# A nanobody against a strand and its neighbouring loops in methionyl-tRNA formyltransferase

A leucine in a loop near the target's C-terminus marks this site: both CDR1 and CDR2 of the starting nanobody rest against it. The target is methionyl-tRNA formyltransferase from Nitrincola nitratireducens, and the sequence used may be a single domain of it. All structures and binding effects described here are computed predictions, not experimental measurements.

Target sequence: MHLARHVRGLNPWPVAWCQLNDQILRVWDAQAIDTNTPHAEPGTLVAITKEQLIIAVGEGALALNTIQLPGHKAQPVSALLNGKHPFLLQQRFY

Starting nanobody: DVQLVESGGGLVQPGGSLRLSCAASGRTSSIYSVGWFRQAPGKEREFVVAIPVPLKGNDAVSLEGRFTISRDNAKNTVYLQINSLRPEDTAVYYCASILRNSYYGASGPEDYNYWGQGTLVTVSS

Folding the sequences together gives this model.
Amino acid sequence: MHLARHVRGLNPWPVAWCQLNDQILRVWDAQAIDTNTPHAEPGTLVAITKEQLIIAVGEGALALNTIQLPGHKAQPVSALLNGKHPFLLQQRFY
Amino acid sequence: DVQLVESGGGLVQPGGSLRLSCAASGRTSSIYSVGWFRQAPGKEREFVVAIPVPLKGNDAVSLEGRFTISRDNAKNTVYLQINSLRPEDTAVYYCASILRNSYYGASGPEDYNYWGQGTLVTVSS
């Protein structure tokens, strides 16, 4: 999962993709974060905060800040978490 | 039944650090995830973070650069490390658990089955 490299480039059209439950999500803003050695497979949702989804990657984690569900506008994760949302801890993003 | 006990709160100067602990006992094999909430004086309870409680392994996740959440599965304890404390961090901190076979949304207080009594963090100016 190479989302952080693409988003950090700040391309005018920096849309990264991942898959959750057969749905393709667009990731508009994410950042790499340092973490101790996680014991989760890459793509696993290992933490949810008020503003971020934290996804395990090979070394470290990726924090998703702004994502777009199919058929919806891009939204901050904080807005998505205030209502019904499809994100469950330990889900795998591909 | 699951019992949760927070500890580690106290009075601290700005710029200091605290590590809060959430120790679980009872039927701990039924816990799916643990979350932290906080409630500042005169404000509503605010979600901070949630993590799964896997059967194996320990993880630590740095959040916004001041918070780190980790767990010690052998002790059934989740830690919230708060660095560079600010007066705005003053609050009662609660841990809570979601049980297996429950909704796993993790971001709202209504999702949680058991709550601790809270530990007070005061950051003096």

That leucine is target L89, and binder Y32 and P52 lie against it and its neighbour Q90. Binder V48 and A50 form main-chain hydrogen bonds with target K50 and I48, while binder E46 makes a salt bridge with K50. Each variant is made from the running best, initially this design, and compared with it.

## The V46 strand and the surrounding loops

The variant combining D59N, G105S and S107G scores below the starting design. In the starting complex, binder D59 in CDR2 hydrogen-bonds to the backbone and side chain of target H39. In CDR3, S107 bonds to target H85 and the L81 backbone, and G105 grazes target H85, F87 and L88. Glycine at 107 removes a bonding hydroxyl, which may contribute, but the variant cannot be placed reliably on the target and no single substitution can be blamed.

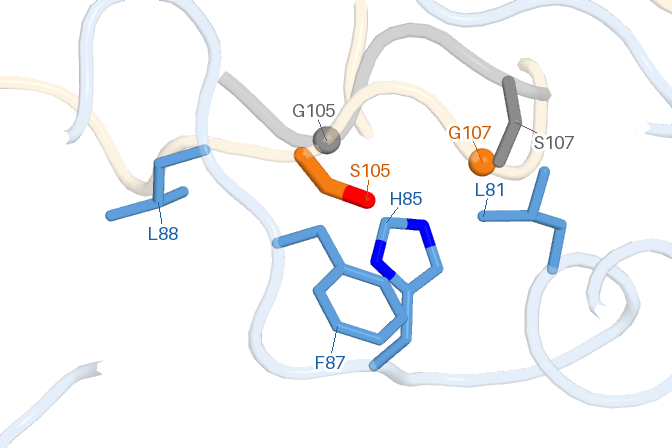
G105S and S107G beside target L81, H85, F87 and L88, with old side chains gray, new ones orange and target residues blue. The close-ups each come from a single predicted structure, whose polar contacts are dashed; the text follows the consensus of the predictions, so the two can differ.

With P52V in CDR2, predicted affinity decreases. Like proline, valine sits against target V46, L89 and Q90. It also has the backbone NH that proline lacks, and a main-chain hydrogen bond to V46 appears, as does contact between binder L63 and target I54. These apparent gains leave the decrease unexplained.

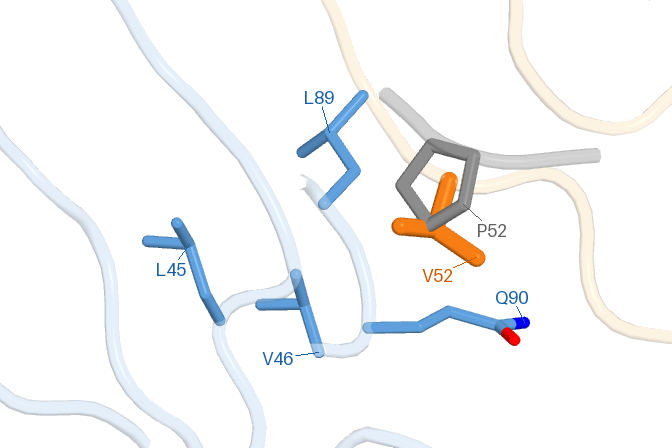
P52V with target L45, V46, L89 and Q90.

Together, I51Q, D59Y and Y104I are predicted to be deleterious. Binder I51 loses its packing against target A47, and the glutamine only brushes V46 and L89. Tyrosine at 59 leans on target P38 but gives up the hydrogen bonds to H39, while position 104 in CDR3 stays peripheral. Binder S107 also loses its bond to target H85. Any of these losses could outweigh the contacts that binder S62 and L63 gain.

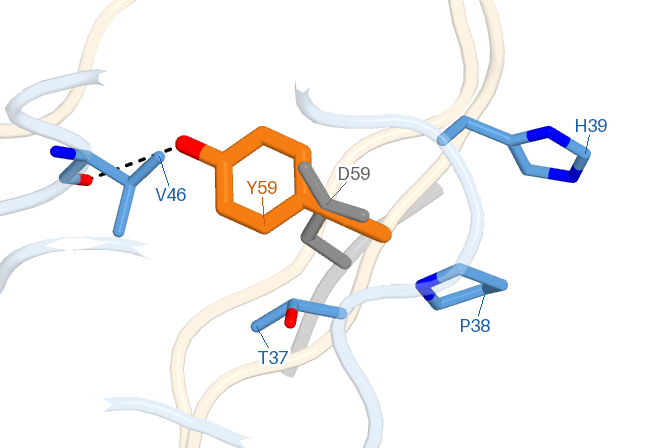
D59Y with target T37, P38, H39 and V46.

The variant carrying Y32E, P52A and Y103R scores above the starting design and becomes the running best. In CDR1, Y32 gives up its contacts with target L89, and E32 stays against Q90, bonding to it through its own backbone. A52 keeps proline's packing partners and adds a main-chain bond to target V46. Binder S33 now reaches L89, and R103 in CDR3 only skims target L88. Alanine may allow backbone pairing without crowding, though this variant cannot apportion the credit.

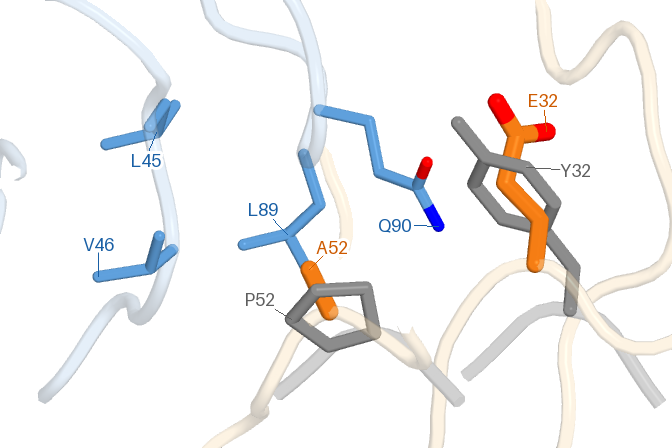
P52A and Y32E with target L45, V46, L89 and Q90.

## CDR2, between the strand and H39

N58L is predicted to be neutral and is not kept. In the running best, binder N58 has no persistent target contact, and leucine makes only a glancing one with target H39. The added hydrophobic surface probably finds little to bury itself against.

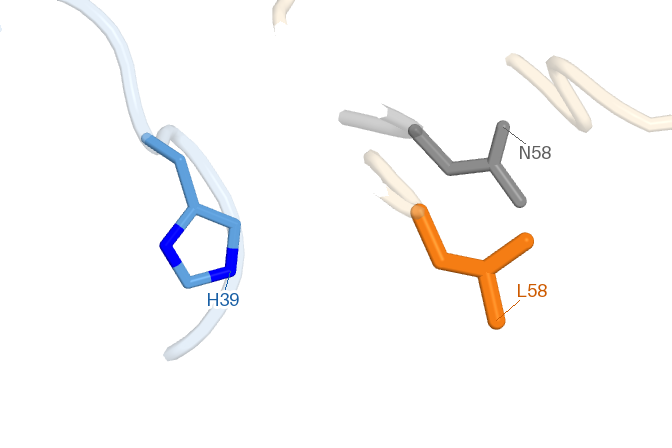
N58L near target H39.

A52F makes the nanobody less likely to bind, by the model. The main-chain bond to target V46 survives, but phenylalanine packs only against Q90, losing V46 and L89. Binder E32 also loses its bond to Q90, and binder S33 its contact with L89. The ring seems too large for the space alanine occupies and may displace its neighbours.

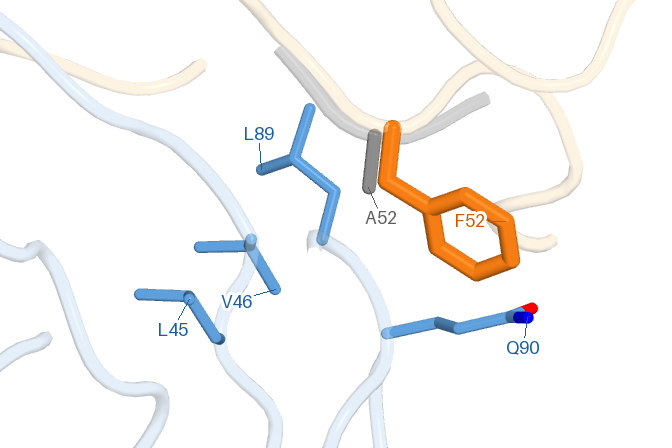
A52F with target L45, V46, L89 and Q90.

K56P scores about level with the running best, so lysine stays. Proline rests against target H39, which lysine only grazes. It also restricts the backbone, but neither that nor the closer contact brings a predicted advantage.

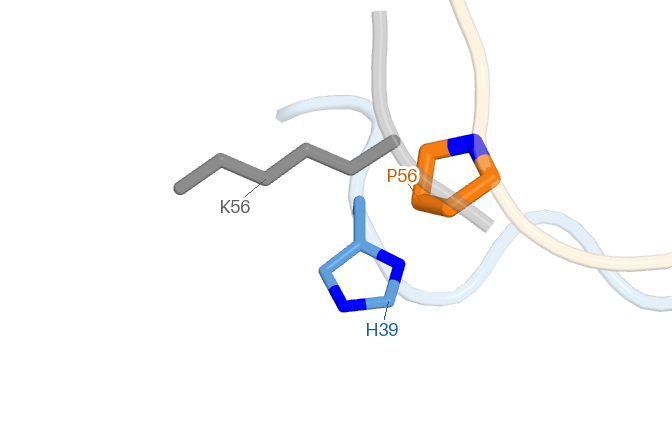
K56P near target H39, with the old binder laid onto the new pose.

When A50H and A52G are combined, predicted affinity decreases sharply. Both positions keep their main-chain bonds to the target strand. Histidine adds packing against target I48 and L89, whereas glycine loses all of alanine's packing against V46, L89 and Q90. CDR3 contacts shift too: binder S107 loses its bonds to target L81 and H85, and the backbones of binder G105 and A106 bond to H85 instead. Backbone pairing alone appears insufficient, though the cost could come from bulk at 50, the missing methyl at 52, or both.

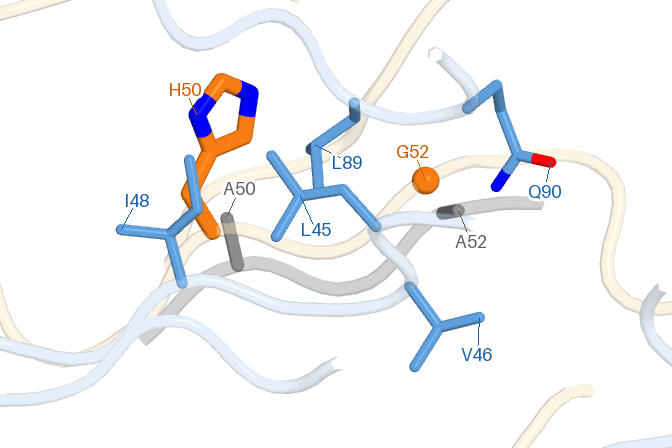
A52G and A50H with target L45, V46, I48, L89 and Q90.

## CDR3 and the rim of the interface

The pair N58Y and G105Y leaves predicted affinity essentially unchanged, and neither is carried forward. Tyrosine at 58, like leucine before it, only brushes target H39. Tyrosine at 105 lies against target H85, replacing glycine's faint contacts with that loop. The rim seems to have room for large rings without rewarding them.

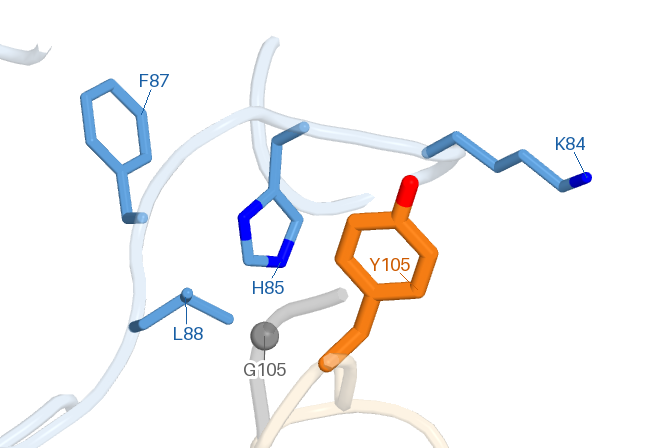
G105Y with target K84, H85, F87 and L88.

A52P with Y104G is predicted to be neutral, and the running best stands. Proline keeps alanine's packing partners but cannot donate the main-chain bond to target V46. The bond from binder E32 to Q90 and the contact of binder S33 with L89 also go, while binder V48 bonds to target K50 and binder I51 meets target A47. Glycine at 104 retains only a trace of contact with target L88. Gains and losses may cancel, so neither substitution is shown to be neutral alone.

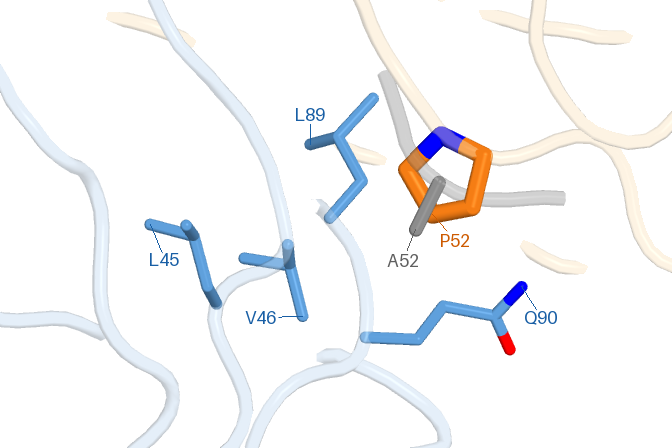
A52P with target L45, V46, L89 and Q90.

Y104T increases predicted affinity, giving a new running best. Tyrosine skims target K84, H85, F87 and L88, and threonine skims only L88. Elsewhere, the backbone of binder N58 regains a hydrogen bond to target H39. A small polar residue may suit this position better than a poorly buried ring, but the local contacts offer no clear explanation.

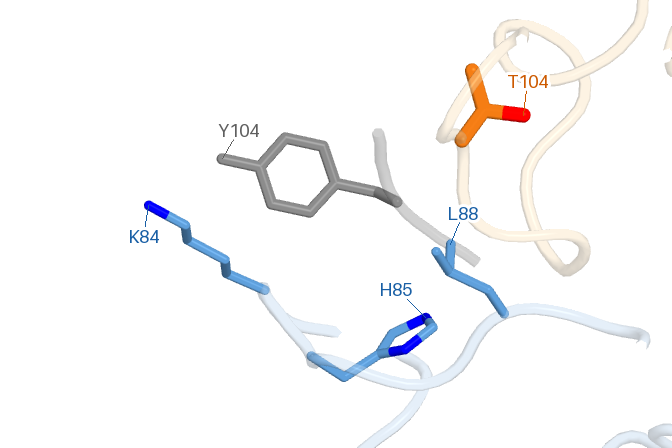
Y104T with target K84, H85 and L88.

With I31T in CDR1, the nanobody is about as likely to bind as before, by the model, and isoleucine is retained. Neither residue makes lasting contact with the target, which fits the indifference to a hydrophobic or polar side chain here.

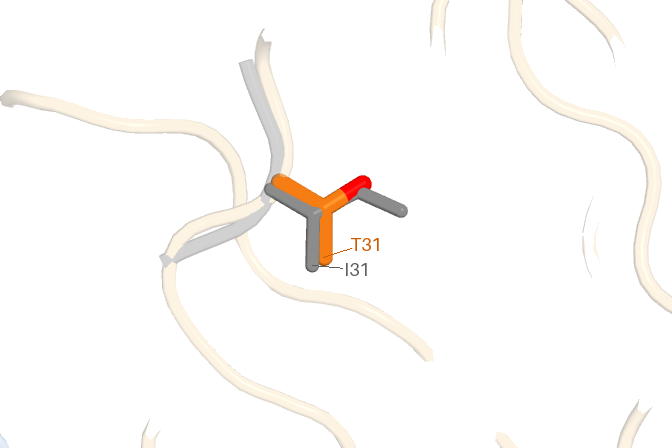
I31T, with no target residue close enough to be drawn.

S107T scores on a par with the running best and is not adopted. Serine hydrogen-bonds to the backbone of L81, in a target helix. Threonine, with its extra methyl, packs against L81 and bonds to target H85 instead. This looks like an even trade between small hydroxyl-bearing residues.

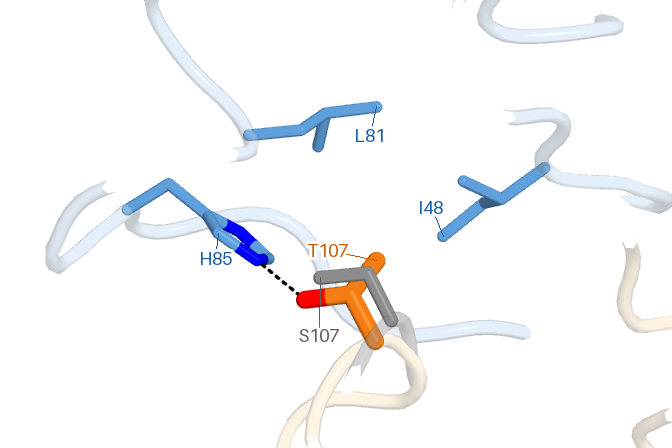
S107T with target I48, L81 and H85.

## The T37 loop and the surface around Q90

D59T together with G108S is predicted to be beneficial, and both enter the running best. Binder D59 lies against target P38 and hydrogen-bonds to H39, whereas T59 rests on target T37. The bond from binder N58 to H39 also disappears. Position 108 in CDR3 has no stable target contact before or after. The H39 bonds therefore seem dispensable, but the gain could come from the threonine's packing or from an indirect effect of serine on CDR3.

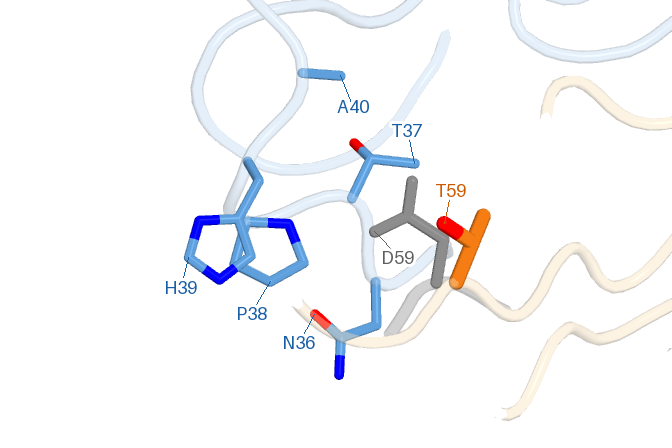
D59T with target N36, T37, P38, H39 and A40.

The variant with A50F, A52I and A106V scores far below the running best. Beforehand, binder A50 and A52 pair with the backbone of target I48 and V46, and A52 and A106 both touch target L89. The variant yields no dependable model of the complex, so its contacts are unknown. Enlarging three closely fitted alanines plausibly holds the chains apart, though their effects cannot be separated.

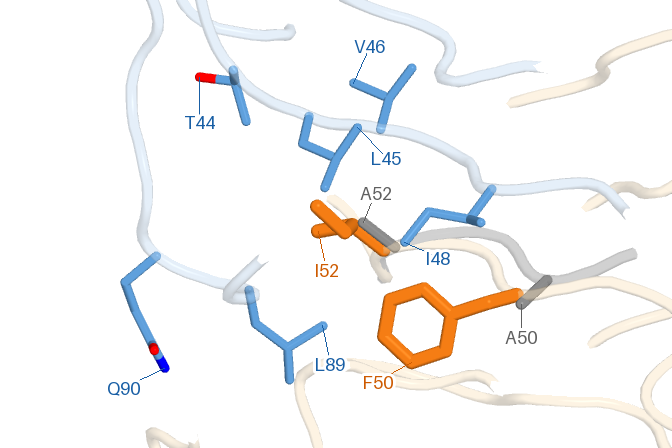
A52I and A50F with target T44, L45, V46, I48, L89 and Q90.

Predicted affinity decreases with E32Y, which restores the starting residue. Tyrosine keeps the packing and backbone bond to target Q90 and even adds a hydrogen bond to the L89 backbone, so the contacts do not account for the result. The substitution does isolate position 32: in this background, the model prefers glutamate.

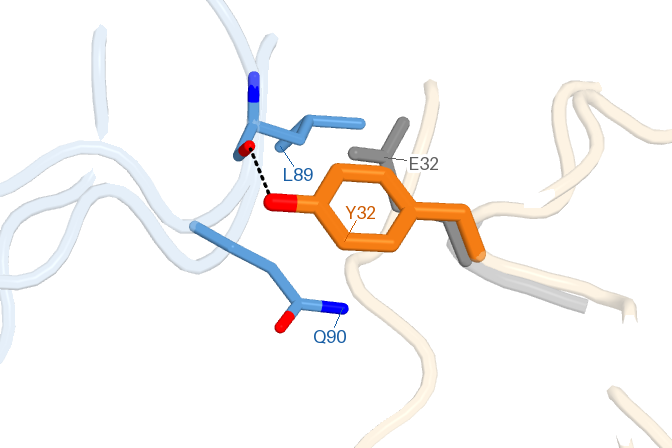
E32Y with target L89 and Q90.

R100P in CDR3 is predicted to be deleterious. Arginine only grazes target Q90, proline has no consistent target contact, and framework residue E64 loses a hydrogen bond to target Q52. With so little direct contact at stake, the cost may come from proline constraining the CDR3 backbone.

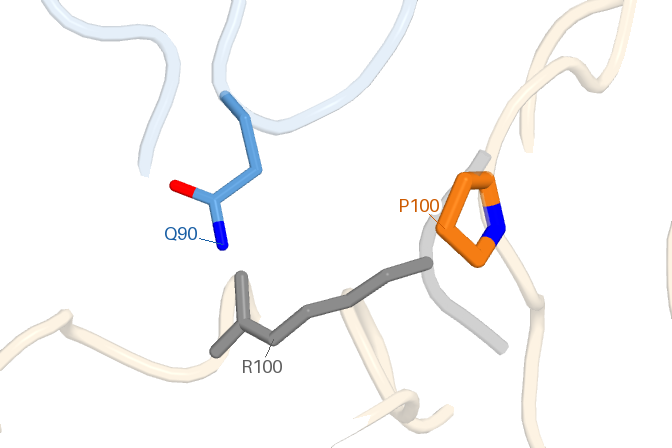
R100P near target Q90.

## The interface as a whole

The best design overall carries Y32E, P52A, D59T, Y103R, Y104T and G108S. It scores far above the starting nanobody, and its interface is predicted with confidence.

Final nanobody: DVQLVESGGGLVQPGGSLRLSCAASGRTSSIESVGWFRQAPGKEREFVVAIAVPLKGNTAVSLEGRFTISRDNAKNTVYLQINSLRPEDTAVYYCASILRNSRTGASSPEDYNYWGQGTLVTVSS

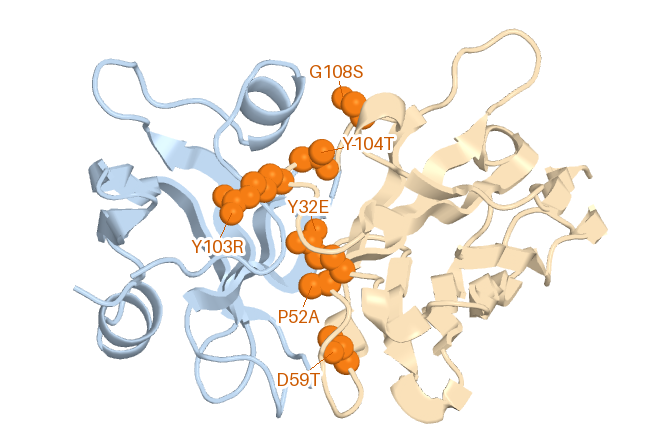
The whole final complex, with the target pale blue, the binder pale orange and side chains that differ from the start as orange spheres.

The predictions favor a binder that pairs its CDR2 backbone with target V46 and I48, with compact side chains at binder positions 50 and 52. Alanine serves at both, and at 52 it also packs against target V46, L89 and Q90. Nearby, binder A106 touches L89, the backbone of binder V53 bonds to Q90, and glutamate is preferred to tyrosine at 32.

The framework supplies much of the remaining modelled interface, although no variant tests it. Acidic E46 pairs with target K50, aromatic F47 covers target I48 to K50, and hydrophobic L63 meets target T49 and I54. Binder E64 bonds to target Q31 and Q52, and the backbone of binder A60 to target T35 and N36. Toward the edges, the predictions favor threonine at 104 and the combination of T59 with S108, and they accept serine or threonine at 107.

The predictions argue against valine or phenylalanine at 52, against proline at 100, and most strongly against the combinations that put a ring at 50 while replacing the alanine at 52. Extra bulk at 58 and 105 brings no predicted gain, and an added hydrogen bond is not by itself a reason to expect tighter binding.